Scientist: The target is FabZ, a 3-hydroxyacyl-[acyl-carrier-protein] dehydratase from Planctomycetota, and the design is a 65-residue minibinder.

Target sequence: MRRFPSDPGVTGPSGSNHDAALANLPHAHPFRFLDRIDELAPERARGAWIVQGDEDFLRGHFPGRPLVPGVLITEAAAQLAGAAAHHAISIGEGGDEGSQGMLVLSEARFRRPVEPPATIELAVDAIGRFGSIHRFDFEASVDGVAVASGSVGVSLTPADGETPS

Starting binder: DYMYFYYYAGDIEFEFKNEKGVYIPRFTFVYDYDDDDDDADELYEYQYYAARAYAEYLYKLAFNS

Here is the predicted structure of the unmutated complex.
Amino acid sequence: MRRFPSDPGVTGPSGSNHDAALANLPHAHPFRFLDRIDELAPERARGAWIVQGDEDFLRGHFPGRPLVPGVLITEAAAQLAGAAAHHAISIGEGGDEGSQGMLVLSEARFRRPVEPPATIELAVDAIGRFGSIHRFDFEASVDGVAVASGSVGVSLTPADGETPS
Amino acid sequence: DYMYFYYYAGDIEFEFKNEKGVYIPRFTFVYDYDDDDDDADELYEYQYYAARAYAEYLYKLAFNS
Repeated sequence: MRRFPSDPGVTGPSGSNHDAALANLPHAHPFRFLDRIDELAPERARGAWIVQGDEDFLRGHFPGRPLVPGVLITEAAAQLAGAAAHHAISIGEGGDEGSQGMLVLSEARFRRPVEPPATIELAVDAIGRFGSIHRFDFEASVDGVAVASGSVGVSLTPADGETPS
Repeated sequence: DYMYFYYYAGDIEFEFKNEKGVYIPRFTFVYDYDDDDDDADELYEYQYYAARAYAEYLYKLAFNS
């Protein structure tokens, strides 16, 4: 957990292990659901959330069938999308460093339950912008089988949000 | 300021409402599990409470931070 300057190495040449992009996420470990970034580009990213099975949200709720909450899969996708959106802003230099990505929209469909332990592979692809909201399609899979899909919107605007009445 | 939470036949939707009109996000989650499963009611109830807790967290982040 470290503070970073506003001008780190913003482009990863190899495109594999993206530890710097993970460190730039605004989420700390009770709310970080993204363990690995495998690909990071301005309009797309790939990564994974590794669910161990001992997390508090799983403890004792379904003794015969522990399940990953679907909304947390969506949050993991949003965190990956935020990393992609932040990466795009960093290339622009002098962009919106003061505001980290905030999930403001999501539509998700969950087709299969995910039983831990599981590695949830995440893919996000940009589909456009509505003002300051960067929208991405996402897909989540386990063992190559799709378990969830939908879209997320991440806001990167500096929030001087005293808007008129 | 308050949160509306909608529960609808396997679909969960929530939105935040701000009296100032500054920000009203919308979140929709559709659980499309096989409804012939005998465990379906318990599985759905688990997902419902998880979604509600997450919505409350997002609400606090948006309006109390």

Where do they meet?

Colleague: The binder's third strand pairs with the target strand running from Ser106 to Phe110. Its helix lies across target Phe62, Leu67, Pro69 and Val71, reaching Glu75. The structures and binding effects are all computed, not measured, and may be mistaken.

Scientist: Is the variant with Y46F and A51R predicted to bind more strongly?

Colleague: No, it is predicted to bind more weakly, so we keep the start. In the binder's helix, Tyr46 hydrogen-bonds to the backbone of target Leu67, and Ala51 grazes target Val71. Phenylalanine lacks the hydroxyl and arginine adds bulk and charge, but the variant has no reliable placement to show which matters.

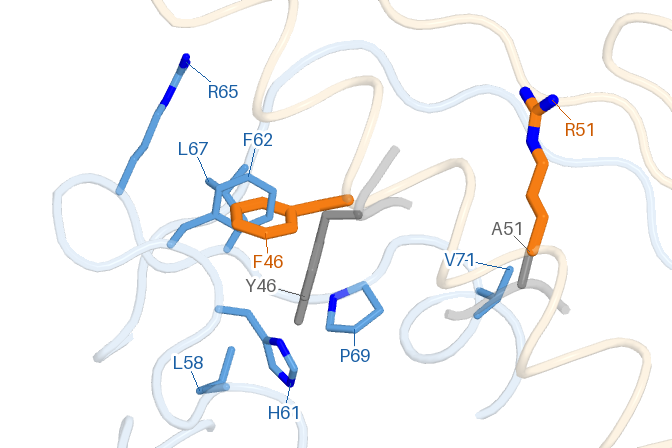
Y46F and A51R overlaid on the earlier pose near target Phe62, Leu67 and Val71, with old side chains gray, new ones orange and target residues blue. Each close-up shows one of several predicted models, with close polar atoms joined by dashes; some don't hold up in repeat predictions, and the text doesn't count them.

Scientist: Should P25A go into the affinity-maturation round?

Colleague: Yes; it is predicted to boost binding greatly, and this becomes the working design. Binder Ala25 rests on target Val104 as proline did. Binder Tyr31 gains target Gly70, while binder Tyr23 leaves Val104. Alanine restores a backbone NH and frees the backbone from proline's ring, which probably suits a pairing strand.

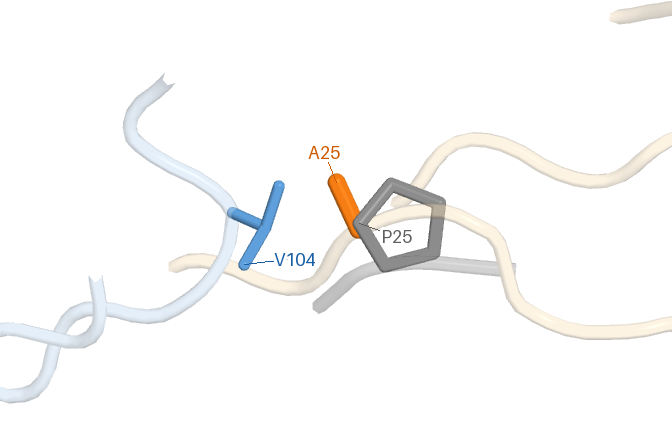
P25A beside target Val104.

Scientist: Rate F27V with T28I as positive, negative, or null for affinity.

Colleague: Strongly negative, most likely, with no dependable complex predicted. Binder Phe27 had covered target Leu103 and Val104, while binder Thr28 made backbone hydrogen bonds to target Ser106 and Ala108. Isoleucine can still make those bonds, so I suspect the lost ring, though the swaps aren't separated.

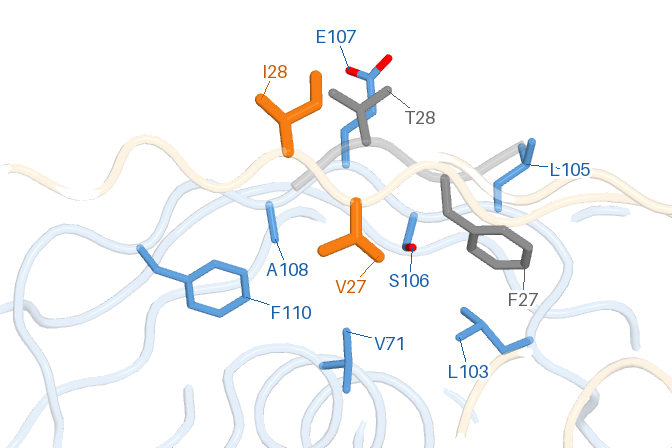
F27V and T28I near target Leu103, Ser106 and Ala108.

Scientist: Is the F29I and Y46F variant predicted to be the better binder here?

Colleague: No, predicted worse. On the binder's strand, Phe29 touched target Val71, Thr74 and Phe110; isoleucine keeps only Phe110. Binder Phe46 touches more of the target loop but cannot hydrogen-bond to its Leu67. Either loss could contribute.

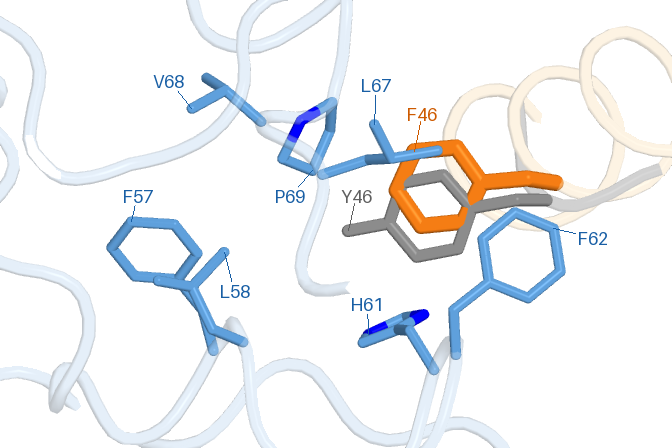
Y46F among target His61, Phe62, Leu67 and Pro69.

Scientist: Are L43I and Y57R together predicted to strengthen binding?

Colleague: No, it appears comparable, and neither is kept. In the binder's helix, Ile43 loses target Arg65, while Arg57 trades target Phe31 for Leu25 and His27, hydrogen-bonding to the latter's backbone. The binder shifts, and its new contacts may merely offset the old.

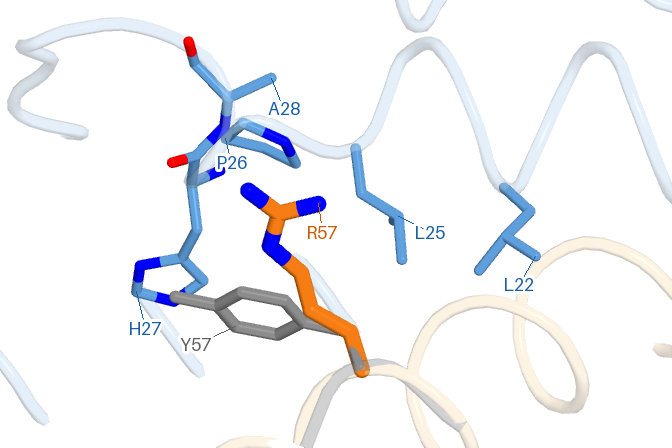
Y57R near target Leu25 and His27, with the old binder overlaid on the new pose.

Scientist: Should F29L and Y46L go forward for affinity maturation?

Colleague: Yes; they seem to boost predicted binding, and both enter the working design. Binder Leu29 keeps only target Phe110, and binder Leu46 holds target Phe62 and Leu67 without the hydrogen bond. Elsewhere, binder Phe27, Gln47 and Leu61 gain target Ser106, Leu67 and Met102, respectively. Perhaps the smaller side chains let the rest settle closer, but neither earns the credit alone.

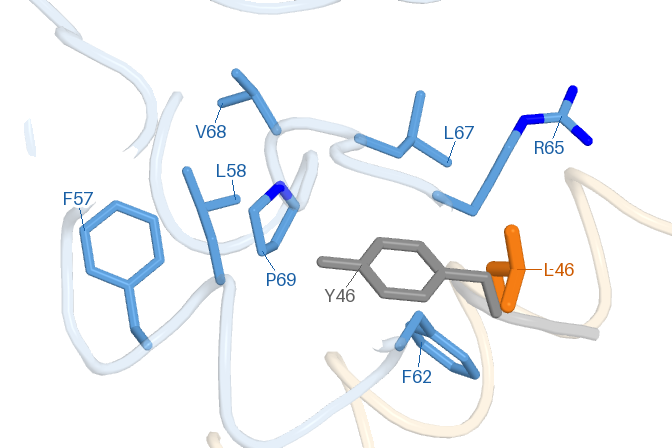
Y46L beside target Phe62 and Leu67.

Scientist: How would you rate A25E with Q47L for affinity?

Colleague: Very negative, by prediction, with no trustworthy bound arrangement. Gln47, in the binder's helix, had hydrogen-bonded to the backbone of target Val68 and Gly70, which leucine cannot do. Binder Glu25 would also bring charge beside the nonpolar target Val104. Both are plausible costs.

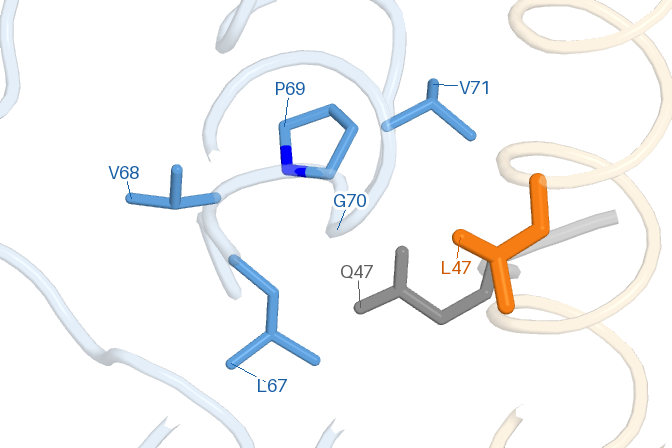
Q47L beside target Val68, Pro69 and Gly70.

Scientist: Do L46Y and Y54I make the better binder?

Colleague: No, predicted far worse, and its position on the target is uncertain. Tyr54, also in the binder's helix, had lain against target Val71 and Leu72 and hydrogen-bonded to target Glu75. Isoleucine lacks that reach and hydroxyl. Earlier designs accommodated binder Tyr46, so suspicion falls mainly on Y54I.

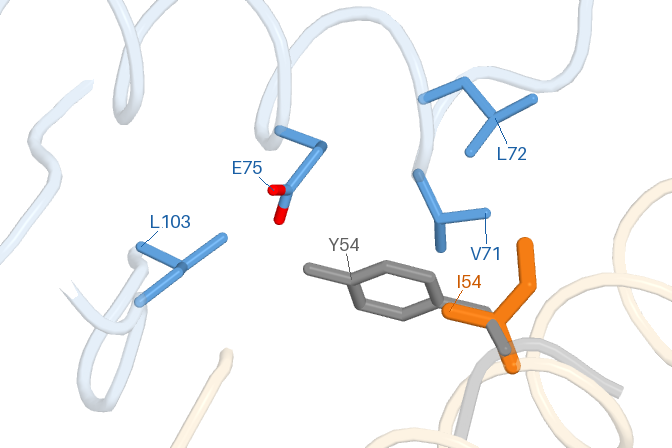
Y54I overlaid on the earlier pose near target Val71, Leu72 and Glu75.

Scientist: Is the D32G variant predicted to bind more strongly?

Colleague: No, it appears much weaker, and no convincing complex is modelled. Binder Asp32, just past the strand, made a backbone hydrogen bond with target Phe110. Glycine could too, but its flexibility may fray the pairing, and it removes a negative charge near target Arg109 and Arg111.

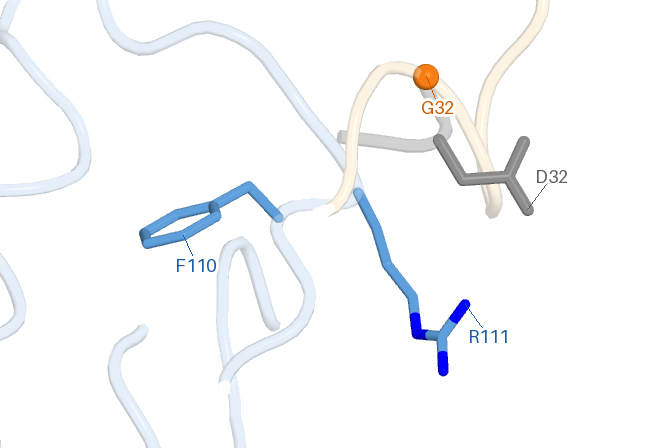
D32G overlaid on the earlier pose beside target Phe110 and Arg111.

Scientist: Do D32E and Y33P belong in the maturation round?

Colleague: No; they are predicted to undermine binding badly, leaving no credible fit. In the binder's loop, Tyr33 had spread over target Phe110, Arg111, Arg112 and Pro113. Proline gives up that broad ring and might distort the neighbouring backbone bond to Phe110. Glutamate preserves the charge, but its length may also matter.

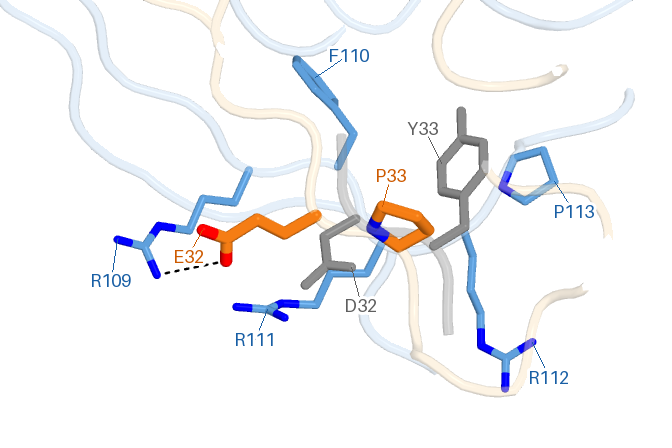
D32E and Y33P along target Arg109 through Pro113.

Scientist: Is Q47W positive, negative, or null for affinity?

Colleague: Heavily negative, most likely; the prediction cannot place this binder with assurance. Binder Gln47 had nestled against target Leu67 and Pro69 while bonding to the adjacent backbone. Tryptophan is probably too bulky there and cannot reproduce the amide's hydrogen bonds.

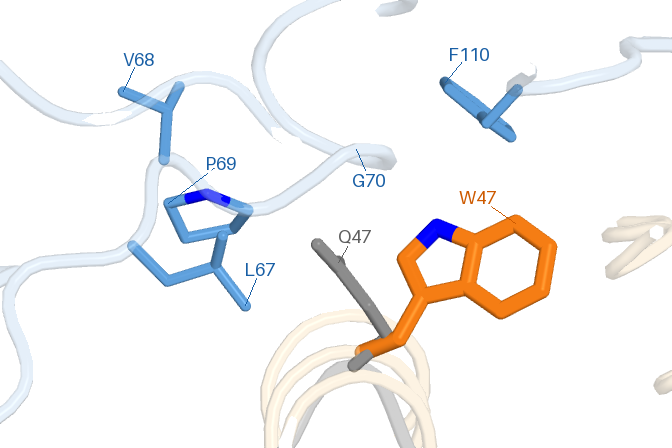
Q47W overlaid on the earlier pose near target Leu67 through Gly70.

Scientist: Is Y54V expected to give the better binder?

Colleague: No, predicted much worse. Binder Val54 still meets target Val71 and Leu72 and adds target Phe31, but loses both packing and the hydrogen bond with target Glu75. Contacts elsewhere with target Val104 and Met102 also go. This single swap suggests that nonpolar contact alone cannot replace tyrosine's long reach and polar tip.

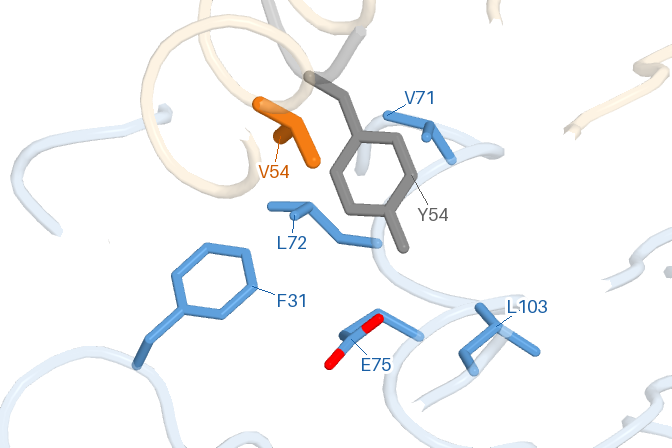
Y54V among target Phe31, Val71, Leu72 and Glu75.

Scientist: Is Y31L with L46F predicted to tighten binding?

Colleague: No, modelled binding is weaker. On the binder's strand, Leu31 keeps target Phe110 but loses Gly70. Binder Phe46 adds target His61, Val68 and Pro69, yet the contacts that binder Phe27, Gln47 and Leu61 gained earlier disappear. More contact at one spot may cost fit elsewhere.

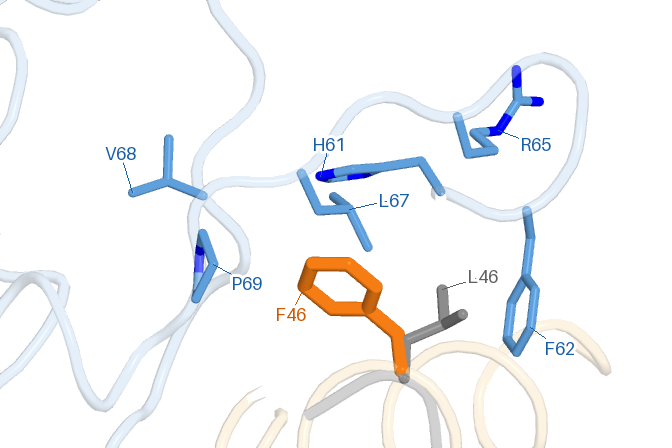
L46F among target His61, Phe62, Leu67 and Pro69.

Scientist: Should L29P go into affinity maturation?

Colleague: No; it is expected to undermine binding severely, and no reliable complex emerges. Binder Leu29 had touched target Phe110 from the middle of the paired strand. Proline removes a backbone NH and likely kinks that strand.

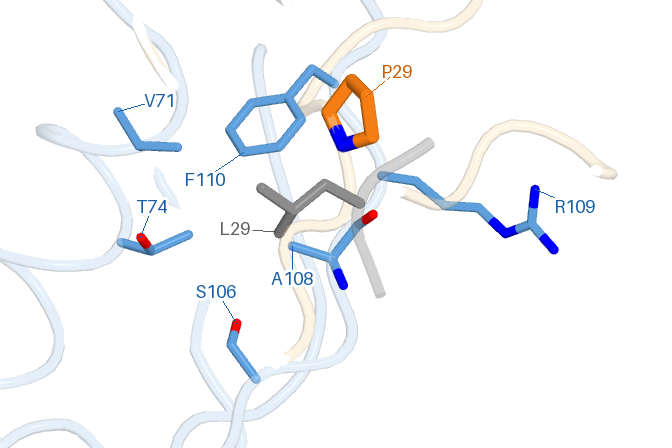
L29P overlaid on the earlier pose near target Val71, Ala108 and Phe110.

Scientist: What is your affinity rating for L29S with Y57Q?

Colleague: Negative, going by the prediction. Binder Ser29 still meets target Phe110, but puts a small polar group in nonpolar surroundings. Binder Gln57 retains target Phe31 while losing tyrosine's hydrogen bond to target His29. Binder Gln47 also loses its bond to target Val68, so several losses could share the blame.

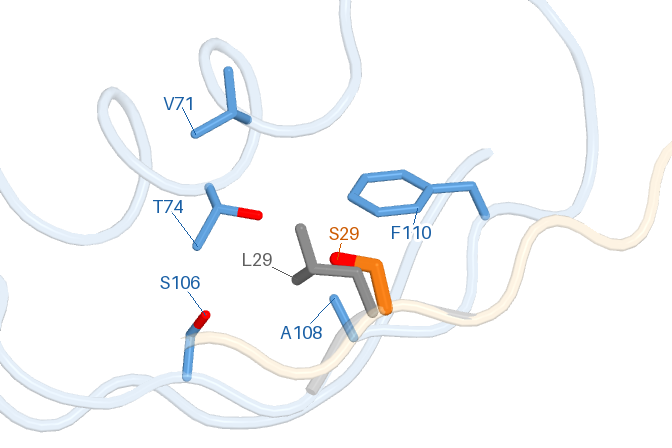
L29S near target Val71, Thr74 and Phe110.

Scientist: Is the I24V and L43I variant the better binder here?

Colleague: No, predicted comparable, so the working design stands. Binder position 24 only brushes target Val104 with either side chain. Binder Ile43 keeps target Arg65 and Leu67 but loses Pro113. These conservative swaps seem tolerated.

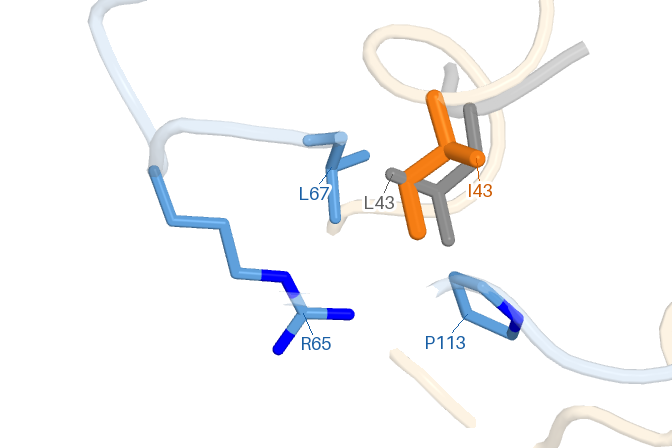
L43I near target Arg65, Leu67 and Pro113.

Scientist: Are Y31W and Q47R predicted to give stronger binding?

Colleague: No, it appears far weaker, with no well-defined complex predicted. Binder Tyr31 and Gln47 both met target Gly70, so enlarging both may crowd that spot. Arginine can donate hydrogen bonds, but its side chain cannot accept one as glutamine's does.

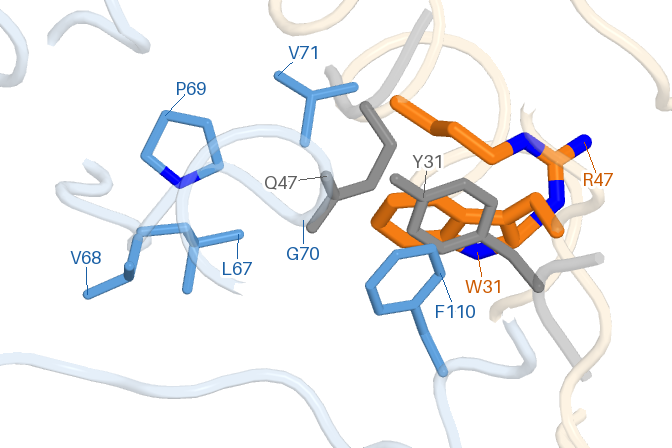
Y31W and Q47R near target Val68, Gly70 and Phe110.

Scientist: Should T28K and Y31F join the maturation round?

Colleague: Yes; they are predicted to boost binding, and the working design takes both. Binder Lys28 preserves the backbone bonds to target Ser106 and Ala108 and now lies against target Glu107, whose charge may suit it, though no salt bridge is modelled. Binder Phe31 keeps target Gly70 and Phe110 without a hydroxyl, and binder Leu29 gains target Val71. Either swap could be responsible.

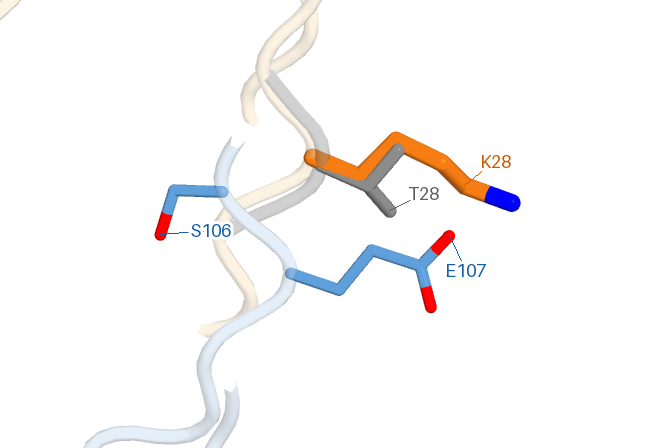
T28K beside target Ser106 and Glu107.

Scientist: Rate I24K with D32E for affinity.

Colleague: Negative, most likely, so on this prediction neither is kept. Binder Lys24 hardly reaches target Val104, like isoleucine before it. Binder Glu32 retains aspartate's salt bridge to target Arg109 and adds one to Arg111. However, the binder shifts, and its Gln47 loses target Leu67, Pro69 and the bond to Val68, which may outweigh the new bridge.

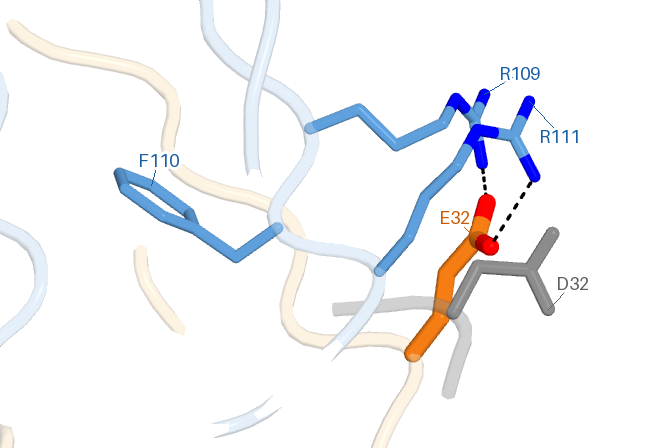
D32E beside target Arg109, Phe110 and Arg111.

Scientist: Which design comes out best overall?

Colleague: The one carrying P25A, T28K, F29L, Y31F and Y46L. It is predicted to bind far better than the start, with a confidently modelled interface.

Final binder: DYMYFYYYAGDIEFEFKNEKGVYIARFKLVFDYDDDDDDADELYELQYYAARAYAEYLYKLAFNS

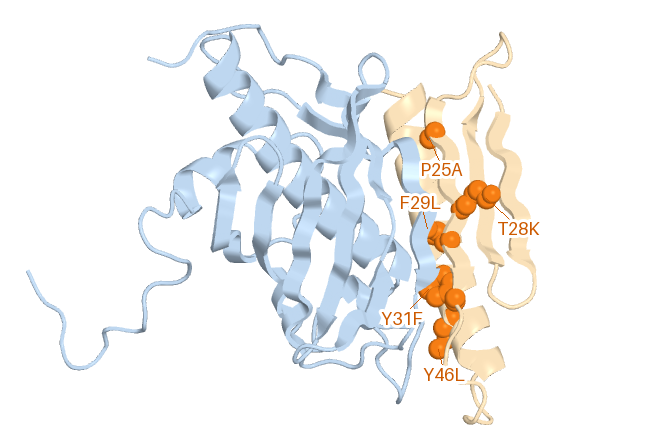
The final complex, with the target pale blue, the binder pale orange and side chains that differ from the start as orange spheres.

Scientist: What does this target want from a binder?

Colleague: The predictions favor a regular strand whose backbone pairs with target Val104 through Phe110. On the binder, that means alanine over proline at 25, the only gain traced to a single swap. The favored strand also has phenylalanine at 27 and 31 and leucine at 29 to cover nonpolar surface, with lysine at 28 beside target Glu107. Binder Asp32 and Tyr33 then supply a negative charge and a broad ring for the target's arginine-rich stretch.

On the binder's helix, the clearest preferences are Gln47, whose amide bonds to the target backbone, and Tyr54, which reaches target Glu75. Leucine at 46 is favored alongside leucine at 29, though preferences drawn from paired swaps are less certain. Binder positions 24 and 43 appear to tolerate conservative changes.

The predictions argue against proline in or just after the strand, glycine at 32, bulky or nonpolar replacements at 47, and short branched side chains at 54. They favor preserving the strand pairing and those polar anchors over adding contacts at their expense.